Scientist: The target is a hemerythrin HHE cation binding domain-containing protein from Polaribacter.

Target sequence: MKATQTHTNFVKWLSAEDMHNDSKEWVLELEFLNDEYLFFEDLMRSYTLQLIDLQDYSKNKKIIEAIGNSRKENDNLKELIREHENKLEILIDGVDQPNEEEAYKNGHKSLLISFKNHLKEHKELKYSLFGIIKEIKKKEKQKRLINVE

Starting binder: QEEEEEEDEEEDEEFDEYKKIFEKLLRKLVKKAIRRAESGDDDDDTVDEVVDKVRKQEKRFKRIFERMSLDELEVIVEVLE

In silico complex, binder last:
């Protein structure tokens, strides 16, 4: 029987450390996204009248609502990751529990998927908002060129 | 390798030009915020506290724009003008 006890302990600590580092990186990215949400809110506030006045108001309203929902999901994910980290501390302090360790890893994979999906949705909403702002600026330029009317 | 790094910086020249324009506009906005605070509009904060809040805001905008694409920078420069 090979010396699996030392090797098992190393793998356990490395795996926990890897998942902890993932969680820290995820929180840092979500904090960066919060900076962007505040910027998006400033943009939407600055262009409120133009956003409402367009023929595409229904589409623009859906994008504005989706950005608000995305911000709420950003906060939800940060809370879920914090709870996930609390569970890791409990597992590290407890006795060897292979079933609980496997369940934790499965939860970590689920959070990774949720996190990546959230980043993708955030990126799509960001580009949608910037596209709307470009349309508004383009129409304002066109009005200036024809403002004899 | 040093020459390669120099060439990469030159290839990003258009990107850097938009960053310089954005930073100039951001400095103008920060100066306006500081002048407004120095006029005493905010009774609960000292001038030092307002300056600190403004500088934190400036750092946040810089973090955002360091990660922006050229297309995003173009939009933001137009918005800030």
């Amino acid at each position: 029987m090979k010396a699996t006890q030392t090797h098992t302990n190393f793998v356990k600590w490395l795996s926990a450390e890897d998942m902890h580092n993932d969680s820290k990186e995820w929180v840092l990215e979500l904090e960066f996204l919060n900076d962007e949400y505040l910027f998006f809110e400033d943009l939407m506030r600055s262009y409120t009248l133009q956003l409402i006045d367009l023929q595409d108001y229904s589409k623009n309203k859906k994008i504005i609502e989706a950005i608000g929902n995305s911000r709420k999901e950003n906060d939800n994910l940060k809370e879920l990751i914090r709870e996930h980290e609390n569970k890791l501390e409990i597992l590290i302090d407890g006795v060897d529990q292979p079933n609980e360790e496997e369940a934790y890893k499965n939860g970590h994979k689920s959070l990774l998927i949720s996190f990546k999906n959230h980043l993708k949705e955030h990126k799509e909403l960001k580009y949608s908002l910037f596209g709307i702002i470009k349309e508004i600026k383009k129409k304002e330029k066109q009005k200036r060129l024809i403002n004899v009317e | 390798q040093e020459e390669e790094e120099e060439e990469d910086e030159e290839e990003d020249e258009e990107f850097d030009e938009y960053k310089k324009i954005f930073e100039k506009l951001l400095r103008k906005l920060v100066k306006k915020a500081i002048r407004r605070a120095e006029s005493g509009d905010d009774d609960d904060d000292t001038v030092d506290e307002v300056v600190d809040k403004v500088r934190k805001q400036e750092k946040r905008f810089k973090r955002i724009f360091e990660r922006m694409s050229l297309d995003e920078l173009e939009v933001i420069v137009e918005v800030l003008e």

Colleague: Every structure and outcome here is a computed prediction, with no binding measurements behind it.

Scientist: With the starting binder as the reference, which way does predicted affinity move with F61Q?

Colleague: It stays about level. Binder F61, on helix 2, rests against target F39, and glutamine keeps that contact, so a ring seems dispensable here. The reference stands.

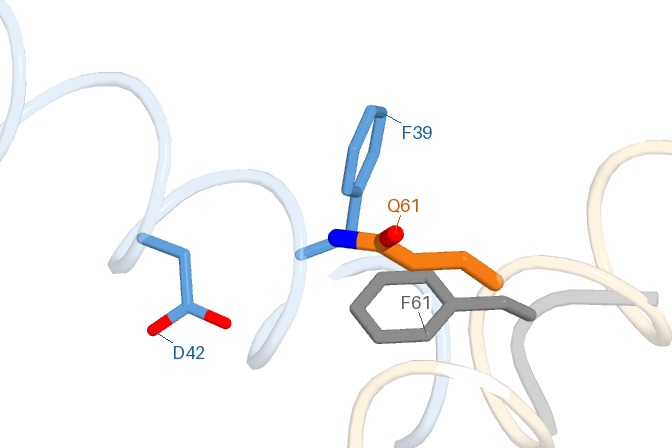
F61Q near target F39 and D42, with the old side chain gray, the new one orange and target residues blue. Only one of the repeated predictions is pictured each time, with dashes for its possible hydrogen bonds; only those that persist from model to model count as bonds in the text.

Scientist: Claim: the R60K candidate is a better predicted binder. Agree or disagree?

Colleague: Disagree; it comes out worse. Binder R60, on helix 2, lies against target D35 and L38, but with lysine the binder cannot be placed reliably. Positive charge alone apparently isn't enough.

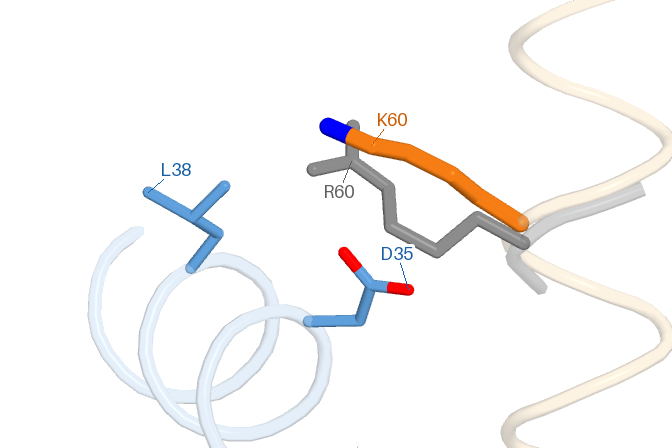
R60K beside target D35 and L38.

Scientist: Does E78K bring stronger predicted binding?

Colleague: No, it weakens. Binder E78, on helix 3, has a backbone hydrogen bond with target K137, while the candidate's placement is uncertain. Repulsion between the lysines is one possible cause.

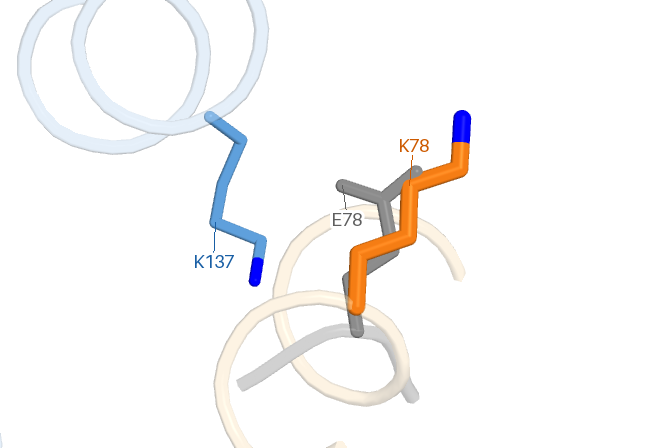
E78K beside target K137.

Scientist: Up, down or flat: modelled binding after R60S+F65S+M68R?

Colleague: Down. The edits replace binder R60 against target D35 and L38, the loop residue M68 against target F130, and helix 2's F65, which has no lasting target contact. No convincing complex emerges, and the blame can't be pinned on one edit.

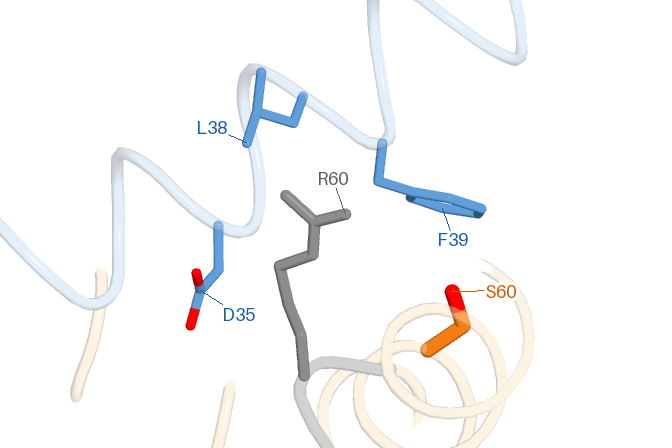
R60S near target D35, L38 and F39, with the candidate overlaid on the reference's pose.

Scientist: Where does R63M take the expected affinity?

Colleague: Downward. Binder R63, on helix 2, forms a salt bridge with target D35. Neutral methionine cannot supply that pairing, which may be why the candidate finds no clear binding position.

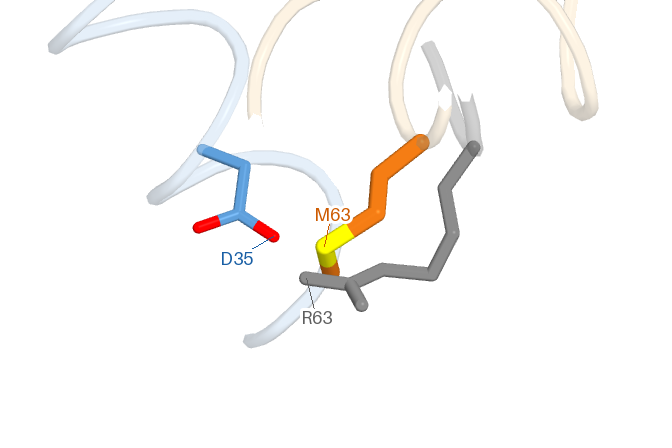
R63M beside target D35.

Scientist: Suppose I claim R60N improves predicted binding. Do you agree?

Colleague: No, it fares worse, and its docking is unresolved. Lysine and asparagine both fall short, suggesting that arginine's reach and broad, flat tip suit target D35 and L38. The starting binder remains the reference.

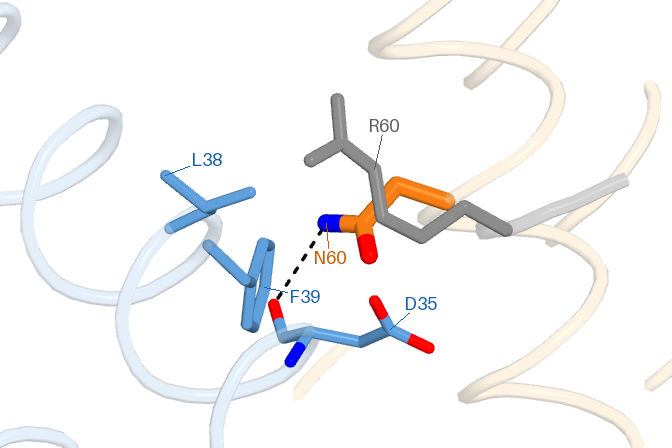
R60N near target D35, L38 and F39.

Scientist: Does V79A strengthen computed binding?

Colleague: Yes, it does. Binder V79, on helix 3, touches target L43, Y47 and I133. Alanine gives up I133 but adds a backbone hydrogen bond with Y47, perhaps because a smaller side chain lets the helix approach.

Elsewhere, binder L29 meets target F39 and binder R36 pairs with target D42. Binder R60 leaves target L38, and binder E72 loses its salt bridge to target K126 and hydrogen bond to Y127. This candidate becomes the reference.

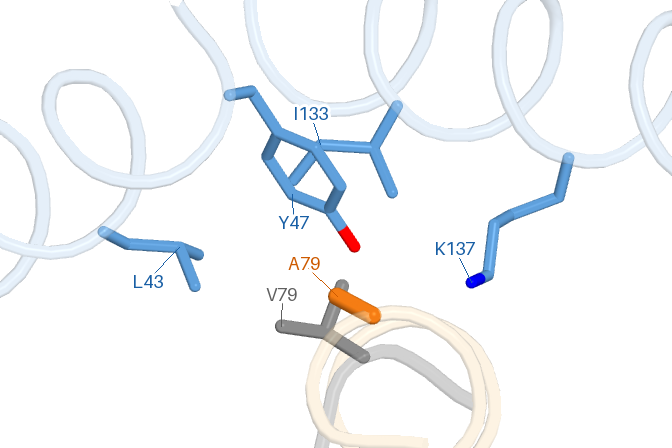
V79A among target L43, Y47, I133 and K137.

Scientist: Is predicted binding up, down or flat after L29Q?

Colleague: Down. Binder L29, on helix 1, leans on target F39, and with glutamine no dependable arrangement appears. A polar amide may suit that ring, or the binder's own core, less well. Leucine stays.

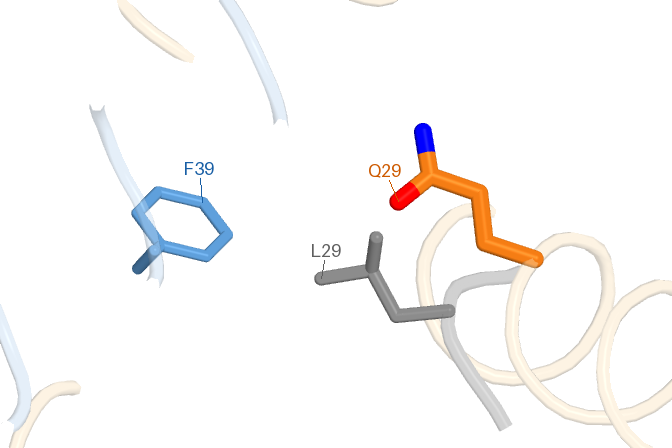
L29Q near target F39, with the candidate overlaid on the reference's pose.

Scientist: Which direction does modelled affinity move with F61H?

Colleague: Hardly anywhere. Histidine keeps the contact with target F39, as glutamine does, and binder M68 settles against target F40. Position 61 looks tolerant, and the reference is unchanged.

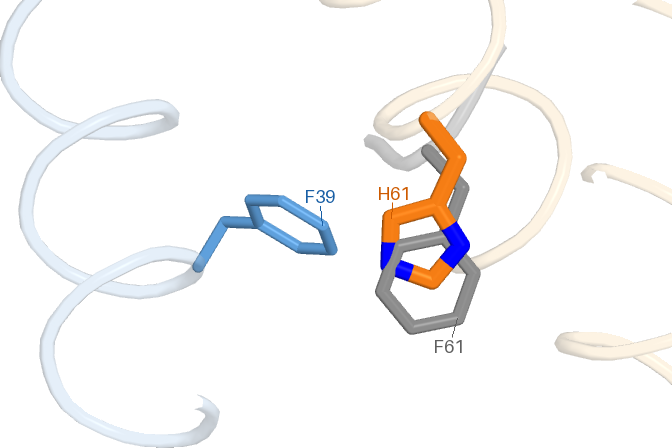
F61H beside target F39.

Scientist: Claim: M68Y+I76V+E78L is predicted to bind better than the reference. Agree?

Colleague: Agree. Binder M68 only grazes target F40 and F130, whereas tyrosine lies against F32, E36, K126 and F130 and hydrogen bonds to E36. A ring with a hydroxyl plausibly suits this mixed aromatic and charged patch. Binder V76 keeps target F39 but loses F130, and L78 trades a backbone hydrogen bond with target K137 for packing along both K134 and K137.

Binder R60 regains target L38, binder I64 reaches target F32, and binder E72 pairs with target K126 again. Binder L29, R36 and I64 let go of target F39, D42 and E36, respectively. All three edits carry forward, though their contributions can't be separated.

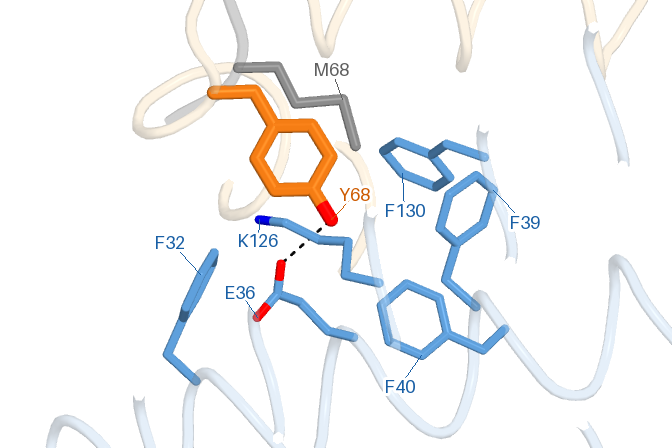
M68Y among target F32, E36, F39, F40, K126 and F130.

Scientist: On this new reference, does R63M give stronger predicted binding?

Colleague: No, it weakens again. The salt bridge to target D35 disappears, methionine merely brushes F32 and D35, and binder I64 loses D35 too. That supports a role for the charge pair, so R63 stays.

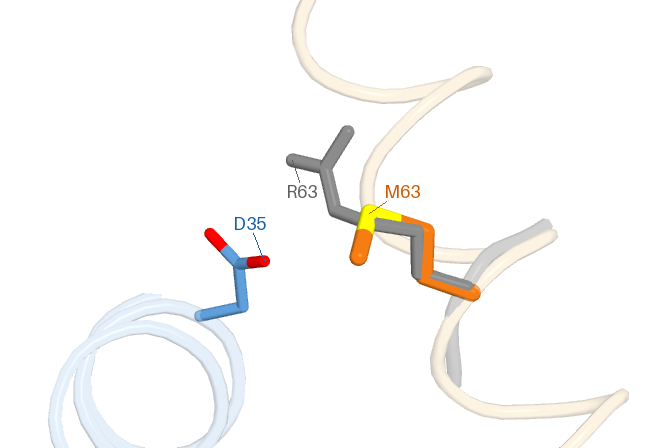
R63M beside target D35.

Scientist: Up, down or flat: expected binding after Q57R?

Colleague: Flat. Binder Q57, on helix 2, scarcely reaches target D42, while arginine makes a salt bridge with it. The cost of taking those charges out of water may offset the attraction. The edit isn't kept.

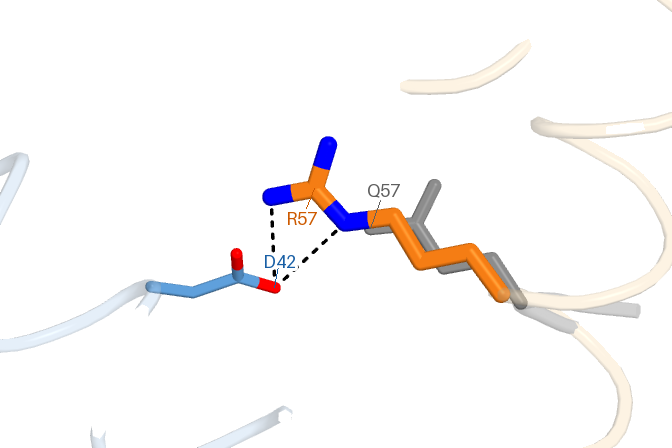
Q57R beside target D42.

Scientist: Which way does computed affinity go with V76M?

Colleague: Upward. Both side chains on helix 3 contact target F39, though the longer, flexible methionine may fit the ring better. Binder I64 gains contact with target E36 and binder A79 with target L43, while binder Y68 loses target F32. This is the new reference.

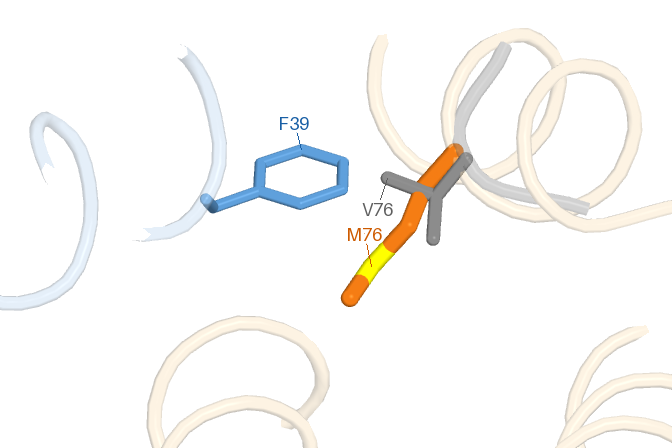
V76M beside target F39.

Scientist: Claim: Q1S makes a better predicted binder. Agree or disagree?

Colleague: Disagree; it's about equal. Neither residue at the binder's N-terminus engages the target consistently, and the reference keeps Q1.

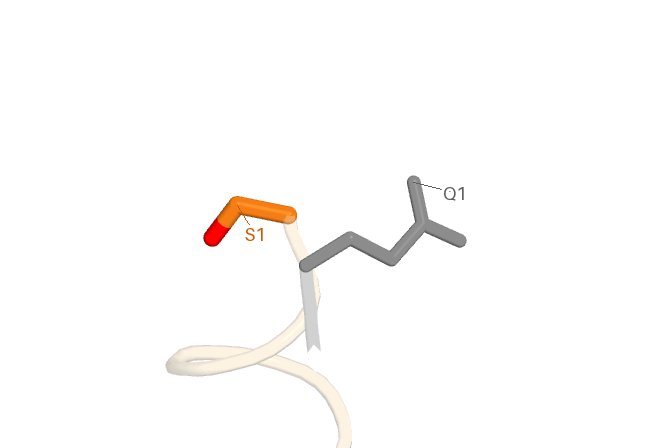
Q1S, with no target residue near enough to draw.

Scientist: Does F65V bring stronger modelled binding?

Colleague: No, it weakens sharply. Neither side chain at this helix 2 position holds a target contact, so the contacts don't explain the drop. F65 stays.

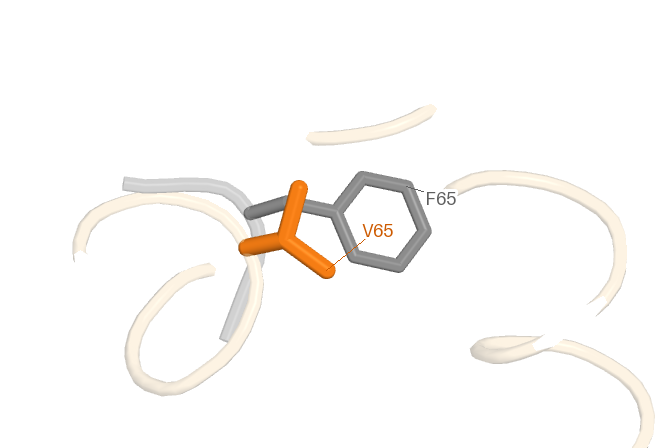
F65V, with no target residue near enough to draw.

Scientist: And predicted binding after Q57R+F61A+F65V: up, down or flat?

Colleague: Flat. Binder Q57 hydrogen bonds to target D42 in this reference, and arginine lies against it in a salt bridge. Binder A61 still touches target F39, and V65 stays off the interface. Binder R60 gains a salt bridge to target D35, binder Y68 shifts from target F130 to K126, binder V75 shifts from target K134 to I133, and binder I64 loses target F32.

The cost of F65V evidently depends on its surroundings, though which companion edit offsets it is unclear. The reference stands.

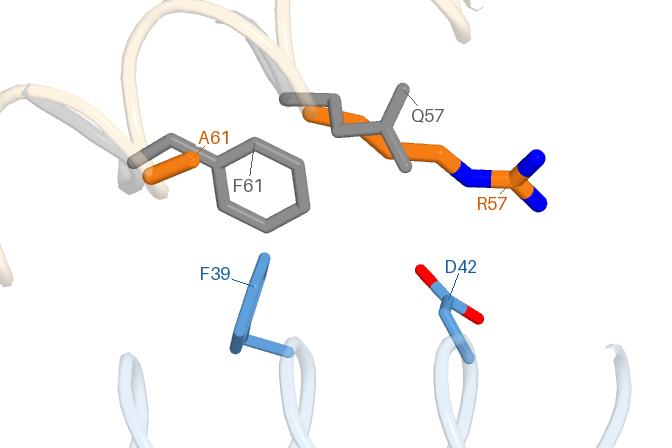
Q57R and F61A near target F39 and D42.

Scientist: Where does expected affinity move with Q57R+I64V+E81Q?

Colleague: Essentially nowhere. Binder R57 only skims target D42, in place of the hydrogen bond. Valine at 64, on helix 2, keeps target D35 and E36 but loses F32 and F39. At the binder's C-terminus, glutamine replaces faint contacts to target Y47 and K137 with a backbone hydrogen bond to K137, and binder F61 picks up target D42. Gains and losses may cancel, and these edits aren't kept.

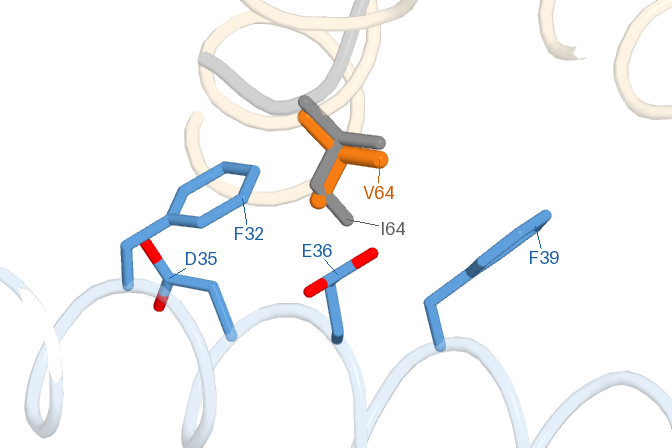
I64V near target F32, D35, E36 and F39.

Scientist: Which design is best overall?

Colleague: The one carrying M68Y+I76M+E78L+V79A, with position 76 reached by way of valine. It is predicted to bind far better than the start, with a confidently modelled interface.

Final binder: QEEEEEEDEEEDEEFDEYKKIFEKLLRKLVKKAIRRAESGDDDDDTVDEVVDKVRKQEKRFKRIFERYSLDELEVMVLALE

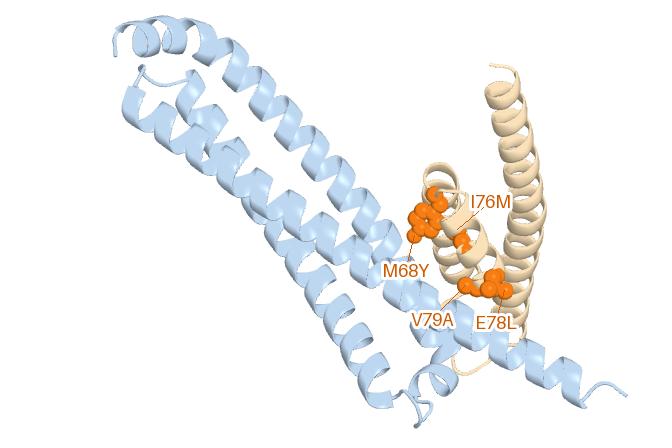
The whole final complex, with the target pale blue, the binder pale orange and side chains that differ from the start as orange spheres.

Scientist: So what does this target want from a binder?

Colleague: The predictions favor nonpolar cover for its helical face around F32, F39, L43 and F130, with partners for the surrounding charges. On binder helix 2, that means I64 over target F32 and F39, R60 against target D35 and L38, and R63 paired with D35. Binder R67 and E72 form salt bridges with target E29 and K126, and binder V75 covers target F130 and K134, though no candidate tests those three.

Single edits favor a small alanine at binder position 79 and methionine over valine at 76. Tyrosine at 68 and leucine at 78 have support only as part of a group. Position 61 tolerates variety, and a salt bridge from 57 brings no clear predicted gain. The predictions argue against replacing binder R60 or R63, putting lysine at 78 or glutamine at 29, and shrinking F65 to valine on its own.